Mutations in a minibinder for a MEKHLA domain-containing protein

The target is a MEKHLA domain-containing protein from Pentapetalae.

Target sequence: MKRLHGYVSCSYHIGSELLRSSTAGDDTVLKHLWHHQDAILCCSLKSLPVLIFANQAGLDMLETTLVALQDVTLDKIFGESGRKSLCAEFPKIMQQGFACLPAGICMSTMGRNVSYDQAIVWKVFAADETAVHCLAFTFVNWSFV

Starting binder: SQAEKERRLEELMREFAEVEARKNAKLRIAHRLFKRLDEAEASGNEREAARLRRMLYRLEEIVDGHVERMSEIAEAAQREILEPWAAQ

Computed backbone of the complex, before any changes:
């Protein structure tokens, strides 16, 4: 029963928080995401994940534009240590909806190293809610190094 | 081939979503049973409390099975998505 109680508590809390943040009015949510101080990225959940969205801070971090995102694969941004961290947390992200990656280094599309204190990764559902649509990333306190 | 990897990944993600939906349905039931258990314990109704504990124990076994299956699928999906990119 302790394990089941944990699942219930976790599922109820996470679902409430994610729904609240993702379902505030469409225009209002988009404006908040765009101007959010943390870099926010989304990638497709494909065998070679490609970026499909970045907010303004995300574009600044990656030194790119919205139009150019379709040419940016996740492997170009994350080095080996970033890949290992994401691989280690991927089952947790899928099971619990999100995970926190530790501080690390990624790379802009111009080849500059970017440090961040934390990356929060969460799954995003399709409109029909039957399948995960993409992975979203929030990079906290990023800076060029 | 890349097309085969995409089909396998789509299949894995579809199965994952199905198992997760079954788990979430069971968790909604568990939530209600935990509330009823709290009420039975507060009122001293030990017969009902014992019955609810047995139901919750069985439900835990079912949910554990779903969690294990979701973990297996997620690990398979990880291999299709994340491990290959280092070889480029």
């Amino acid at each position: 029963m302790k394990r089941l109680h944990g699942y219930v508590s976790c599922s109820y809390h996470i679902g409430s928080e994610l729904l609240r943040s993702s379902t505030a009015g469409d225009d209002t949510v988009l404006k908040h995401l765009w101007h959010h101080q943390d870099a926010i990225l989304c990638c497709s959940l494909k065998s070679l994940p490609v970026l499909i969205f970045a907010n303004q801070a995300g574009l600044d971090m990656l030194e790119t534009t919205l139009v150019a995102l379709q040419d940016v694969t996740l492997d170009k941004i994350f080095g080996e240590s970033g890949r290992k961290s994401l691989c280690a947390e991927f089952p947790k992200i899928m099971q619990q909806g999100f995970a926190c990656l530790p501080a690390g280094i990624c790379m802009s599309t111009m080849g500059r190293n970017v440090s961040y204190d934390q990356a929060i990764v969460w799954k995003v559902f399709a409109a029909d809610e039957t399948a995960v649509h993409c992975l979203a990333f929030t990079f906290v306190n990023w800076s060029f190094v | 081939s890349q097309a085969e990897k995409e089909r396998r990944l789509e299949e894995l993600m579809r199965e994952f979503a199905e198992v997760e939906a079954r788990k979430n349905a069971k968790l909604r039931i568990a939530h209600r049973l935990f509330k009823r258990l709290d009420e039975a314990e507060a009122s001293g109704n030990e017969r009902e409390a014992a019955r609810l504990r047995r139901m919750l124990y069985r439900l835990e076994e079912i949910v554990d099975g779903h969690v294990e299956r979701m973990s297996e699928i997620a690990e398979a999906a990880q291999r299709e998505i994340l491990e290959p990119w280092a070889a480029q």

Every structure and binding effect described here is predicted by computation, not measured.

Design 1. K5M+Q78L ranks lower than the starting binder, which remains the reference, the best design so far. In the reference, binder Lys5 only grazes target Ser47, while Gln78, on the second helix, rests against target Cys87 and Phe90. The variant has no reliable pose, so its contacts cannot show which mutation is responsible.

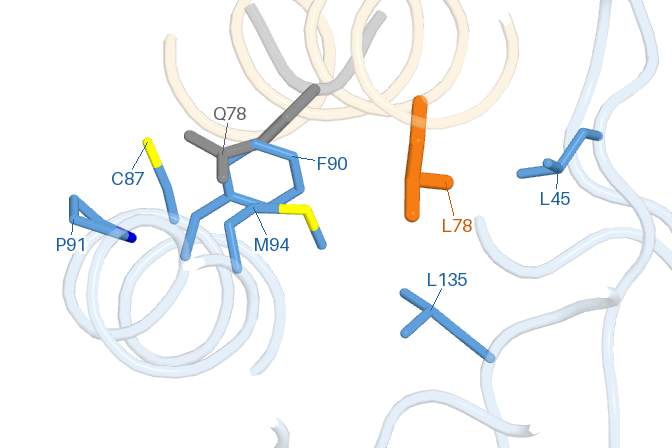
Q78L near target Cys87, Phe90 and Pro91, with the old side chain gray, the new one orange and target residues blue. Each close-up shows one of several predicted models, with close polar atoms joined by dashes; the text counts only contacts that most of the models share.

Design 2. With E6R+A74R, predicted binding is weaker. Binder Glu6 hydrogen-bonds to target Ser47 and lies against Lys46, and binder Ala74 fits against target Pro91 and Met94. The variant cannot be placed with confidence. Arginine could be repelled by Lys46 at the first site or crowded at the second.

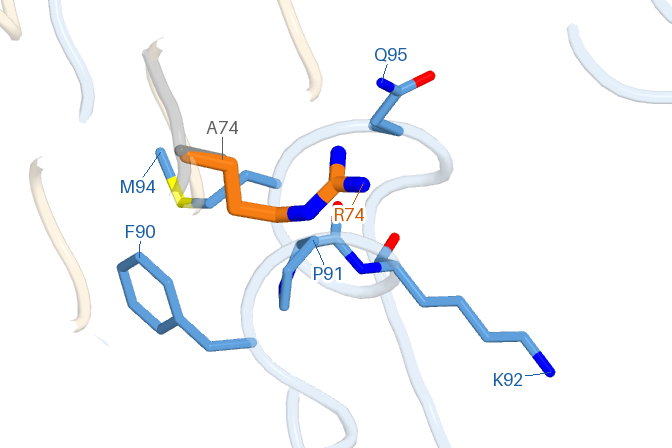
A74R near target Pro91 and Met94, with the variant overlaid on the earlier pose.

Design 3. L27W+V63I ranks level with the reference and is not kept. Binder Leu27 and Val63 both meet target Tyr7, with Val63 also reaching Leu4. Neither larger replacement holds a stable contact, and neighboring contacts with target Leu4 and Val8 disappear. The prediction seems tolerant of looser packing on this N-terminal helix of the target.

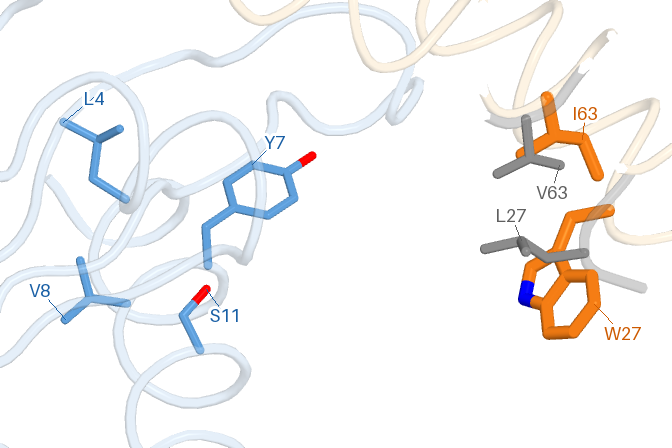
L27W+V63I beside target Leu4, Tyr7 and Val8.

Design 4. M70S+W85K comes out behind in the prediction. Binder Met70 leans on target Gln95, and Trp85 covers target Leu74, Asp75 and Arg83. No dependable pose emerges for the variant. Both mutations remove nonpolar surface, a plausible cost that cannot be divided between them.

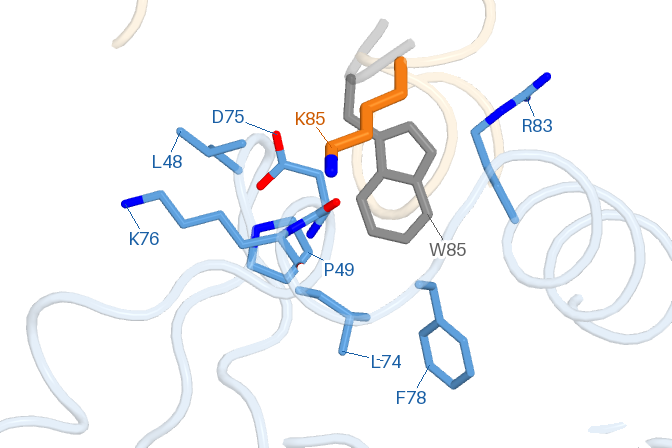
W85K near target Leu74, Asp75 and Arg83, with the variant overlaid on the earlier pose.

Design 5. For K5M alone, predicted binding is much stronger, and this becomes the reference. Met5 makes no lasting target contact, so the benefit appears indirect. Binder Met13 gains target Phe90, Glu75 meets target Pro91, and Gln78 hydrogen-bonds to the backbone of target Cys87, although binder Glu6 loses its bonds to Ser47 and Leu9 leaves Lys46. The result points to Q78L as the liability in design 1, perhaps because leucine has no side-chain hydrogen bond to offer.

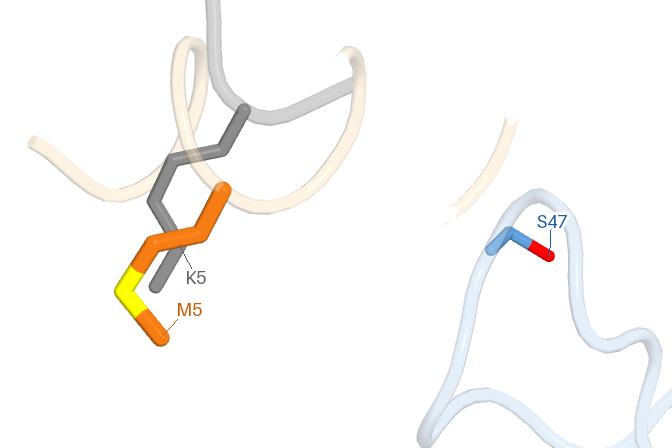
K5M beside target Ser47.

Design 6. The predicted effect of Y57F is neutral, and the reference stays. Either ring on the binder's second helix lies against target Met1, which binder Phe34 now also touches. The tyrosine hydroxyl appears dispensable.

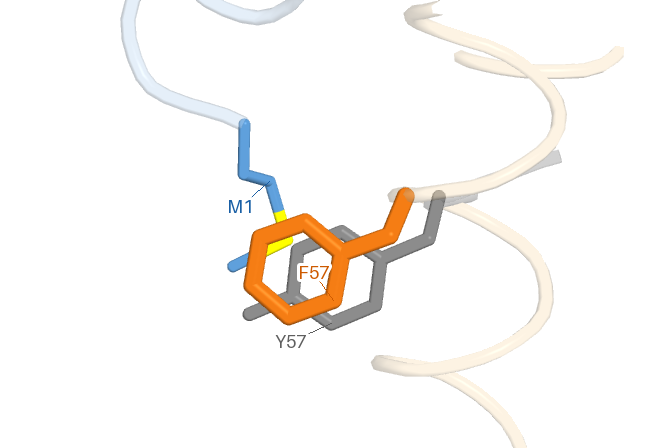
Y57F beside target Met1.

Design 7. E10I leaves the ranking about where it is and is set aside. On the binder's first helix, isoleucine rests on target Lys46 as glutamate does, while binder Trp85 loses touch with target Pro49. A negative charge at position 10 seems to matter little, despite the nearby lysine.

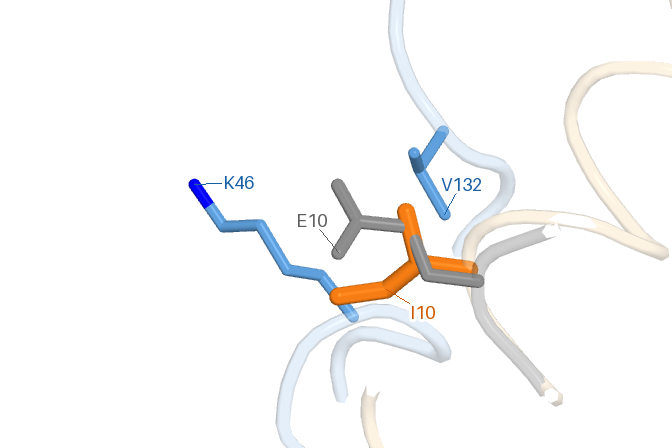
E10I near target Lys46 and Val132.

Design 8. L9I+F34Y comes out even in the prediction and is not adopted. Binder position 9 trades target Leu48 for Lys46. Tyr34 gives up the packing of Phe34 against target Leu4, His5 and Val8, and nearby binder residues also let go of that helix. Binder Met70 gains target Gln95, but whether this compensates is unclear.

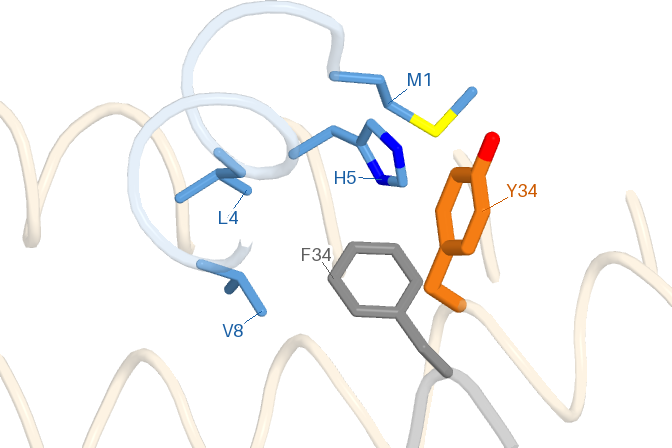
F34Y near target Leu4, His5 and Val8.

Design 9. With E60R, predicted binding is essentially unchanged, so the reference stands. Binder Glu60 hydrogen-bonds to the backbone from target Met1 to Leu4 and forms a salt bridge with Arg3, a natural role for an acid at the start of a helix. Arginine keeps none of this, and binder contacts with target Leu4, Tyr7 and Val8 fall away too. The contacts do not explain why so large a loss costs so little.

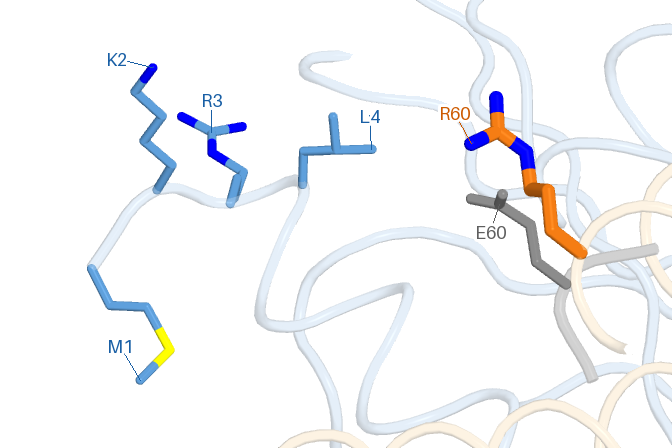
E60R beside target Met1, Lys2, Arg3 and Leu4.

Design 10. L9F+E83A comes out ahead in the prediction and becomes the reference, retaining K5M. Where binder Leu9 touches target Leu48, Phe9 spreads across Leu45, Lys46, Ser47 and Phe90. Binder Gln2 and Glu6 regain hydrogen bonds to target Ser47, while binder Ala83 keeps only a trace of the glutamate's contact with target Cys87. An aromatic ring filling the space between the loop and Phe90 is the likelier explanation, but neither mutation is tested alone.

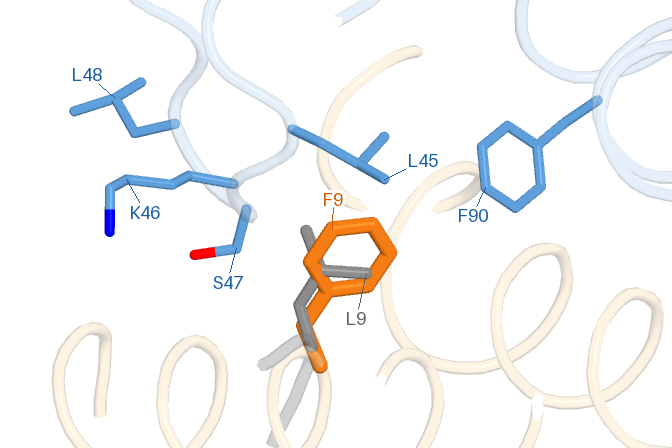
L9F among target Leu45, Lys46, Ser47, Leu48 and Phe90.

Design 11. The predicted effect of F9Y is negative. Binder Tyr9 hydrogen-bonds to the backbone of target Leu45 and touches Lys46 and Leu48, but no longer reaches Ser47 or Phe90. Binder Gln2 and Glu6 also lose bonds to Ser47. The hydroxyl probably shifts the ring, and its new bond does not appear to repay the lost packing.

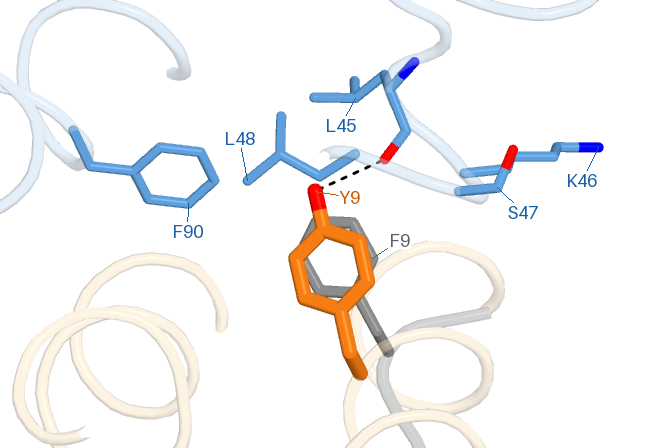
F9Y among target Leu45, Lys46, Ser47, Leu48 and Phe90.

Design 12. A74I+W85Q ranks far lower. Binder Ile74 extends from target Pro91 to Phe90 and Met94, but Gln85 keeps nothing of the tryptophan's hold on target Leu74, Asp75, Arg83 and Leu86. Contacts around target Gln95 and Ser47 also rearrange. Losing the large ring is a likely cost, though the bulkier isoleucine may also displace the helix.

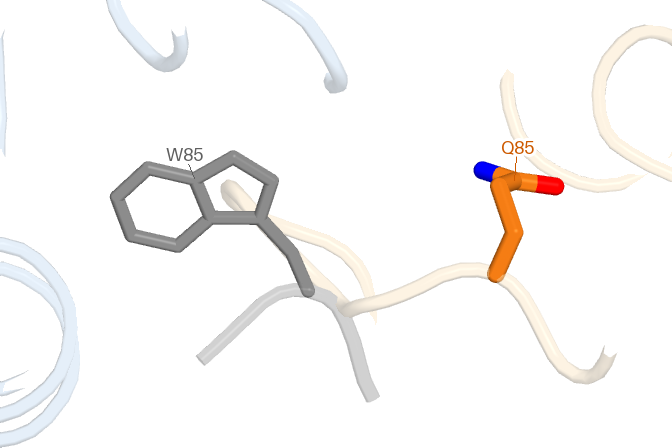
W85Q, with the old binder overlaid on the new pose and no target residue near enough to draw.

Design 13. For E20N+I81L, predicted binding is much weaker. Binder Glu20 forms a salt bridge with target Lys123, whereas the shorter, uncharged Asn20 only brushes Phe125. Binder Leu81 loses the isoleucine's contact with target Ser47. The missing charge pair may explain the drop, but the second mutation could contribute.

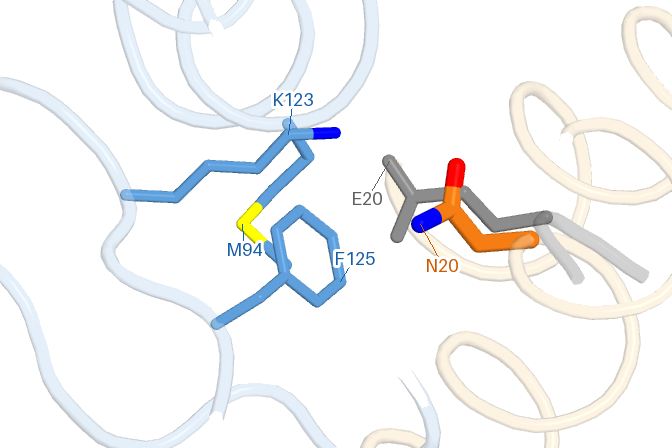
E20N near target Lys123 and Phe125.

Design 14. E20L+L27W falls behind the reference in the prediction. Binder Leu20 settles on target Phe125 in place of the salt bridge to Lys123, and Trp27 again loses target Tyr7, along with neighboring contacts to Leu4 and Val8. Because L27W is tolerated in design 3, albeit in another background, the loss of Glu20 is the stronger suspect.

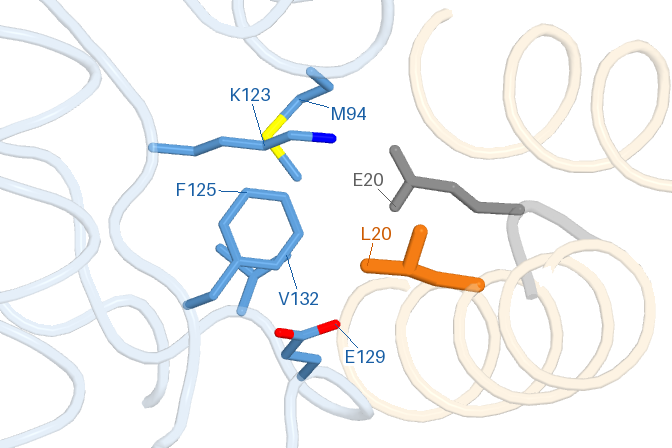
E20L near target Lys123 and Phe125.

Design 15. S71D+E75A ranks about the same as the reference and is not carried forward. Binder Asp71 turns the serine's faint contact with target Gln95 into a hydrogen bond, while Ala75 gives up the glutamate's packing on target Pro91. The two changes may cancel, or each may matter little.

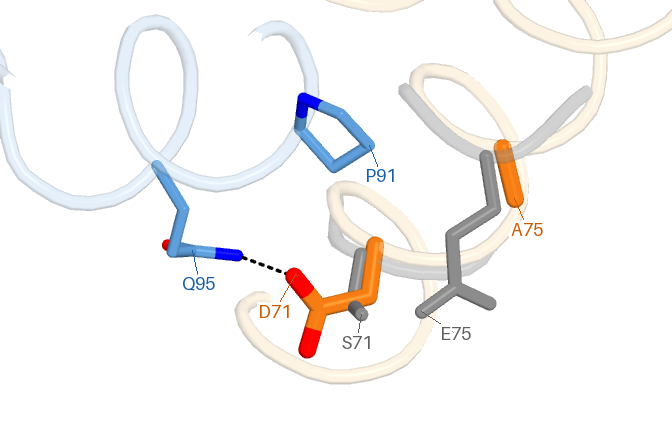
S71D+E75A beside target Pro91 and Gln95.

Design 16. The predicted effect of D64Q+W85Y is strongly negative. Binder Gln64 loses the aspartate's salt bridge to target Arg3 and hydrogen bond to Tyr7. Tyr85 hydrogen-bonds to target Asp75 and still touches Arg83, but no longer reaches Leu74 or Leu86. Bonds to target Ser47 vanish as well. Given the tolerance near Arg3 in design 9, the smaller ring at 85 seems the more probable cause, though it is not isolated.

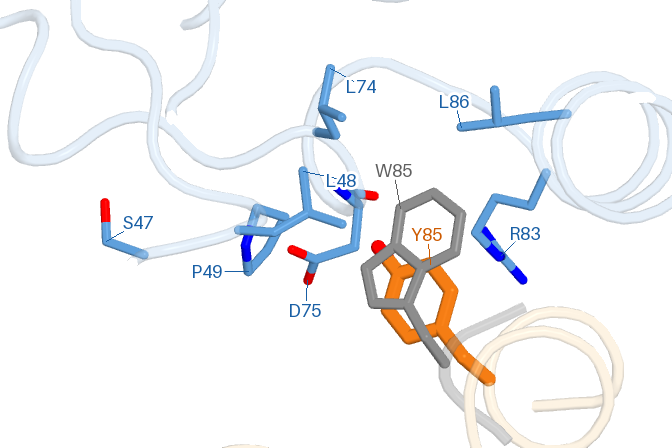
W85Y near target Leu74, Asp75, Arg83 and Leu86.

Design 17. A83R+A86R comes out far behind in the prediction. Binder Ala83 only skims target Cys87, but Ala86 sits against target Arg83 and Lys84, with a backbone hydrogen bond to the former. Neither arginine finds a steady partner, and binder Trp85 loses target Leu74. Long, positive side chains probably suit this basic surface poorly in both size and charge.

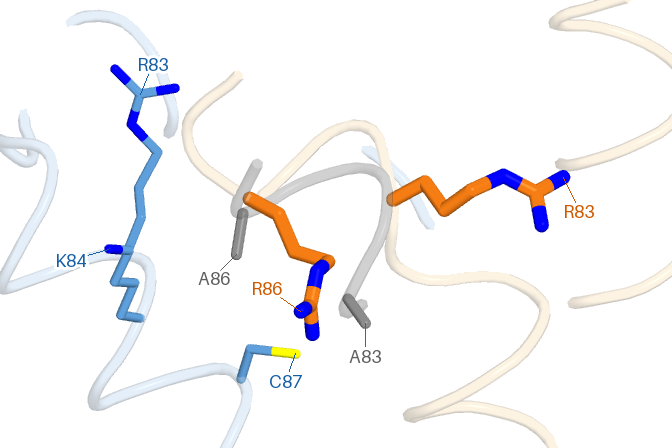
A83R+A86R near target Arg83, Lys84 and Cys87.

Design 18. With F34Y+Q88Y, predicted binding holds about steady, and the reference is retained. Binder Tyr34 keeps target Leu4 but loses His5 and Val8, and nearby packing loosens. At the binder's C-terminus, Tyr88 preserves the hydrogen bond to target Arg83, as expected for a bond made through the binder's backbone.

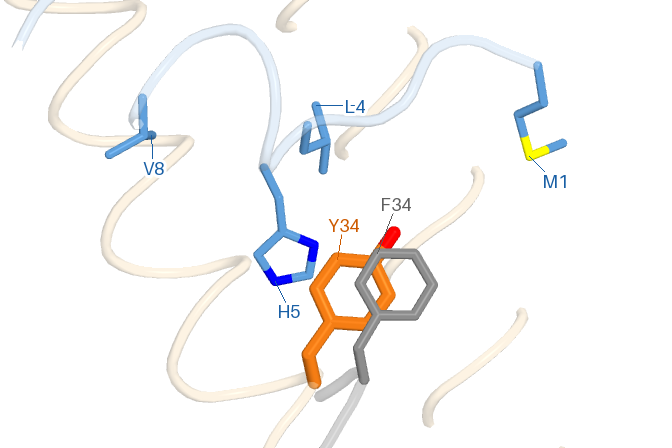
F34Y near target Leu4, His5 and Val8.

The best design overall is design 10, carrying K5M+L9F+E83A. It ranks far higher than the starting binder, and its interface is predicted with confidence.

Final binder: SQAEMERRFEELMREFAEVEARKNAKLRIAHRLFKRLDEAEASGNEREAARLRRMLYRLEEIVDGHVERMSEIAEAAQREILAPWAAQ

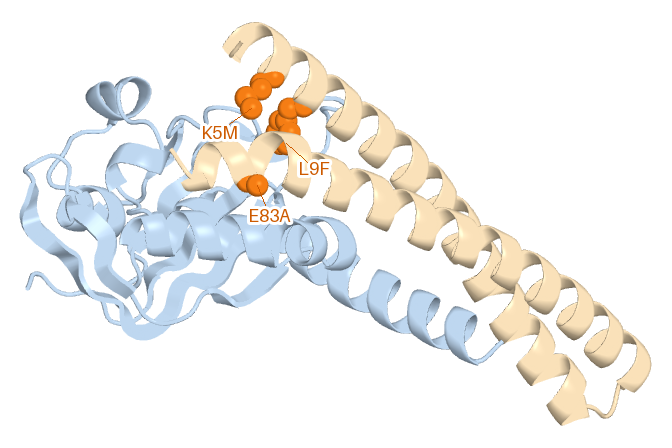
The final complex, with the target pale blue, the binder pale orange and side chains that differ from the start shown as orange spheres.

The predictions favor nonpolar packing around target Leu45, Phe90 and Met94, supplied by binder Phe9, Met13 and Phe16, beside hydrogen bonds from binder Gln2 and Glu6 to target Ser47. Phenylalanine is preferred to tyrosine at binder position 9, and methionine to lysine at 5, although that gain seems indirect.

On evidence from paired mutations, the predictions also favor an acid at binder position 20 facing target Lys123, glutamine at 78 by the Cys87 backbone, tryptophan at 85 against Leu74 and Leu86, and alanine at 74 and 86. They argue against shrinking Trp85, neutralizing Glu20 or adding arginines opposite target Arg83 and Lys84. The target's N-terminal helix is well covered by binder residues, including Leu27, Phe34 and Glu60, yet disrupting those contacts often leaves predicted binding unchanged, and no design mutated there ranks higher.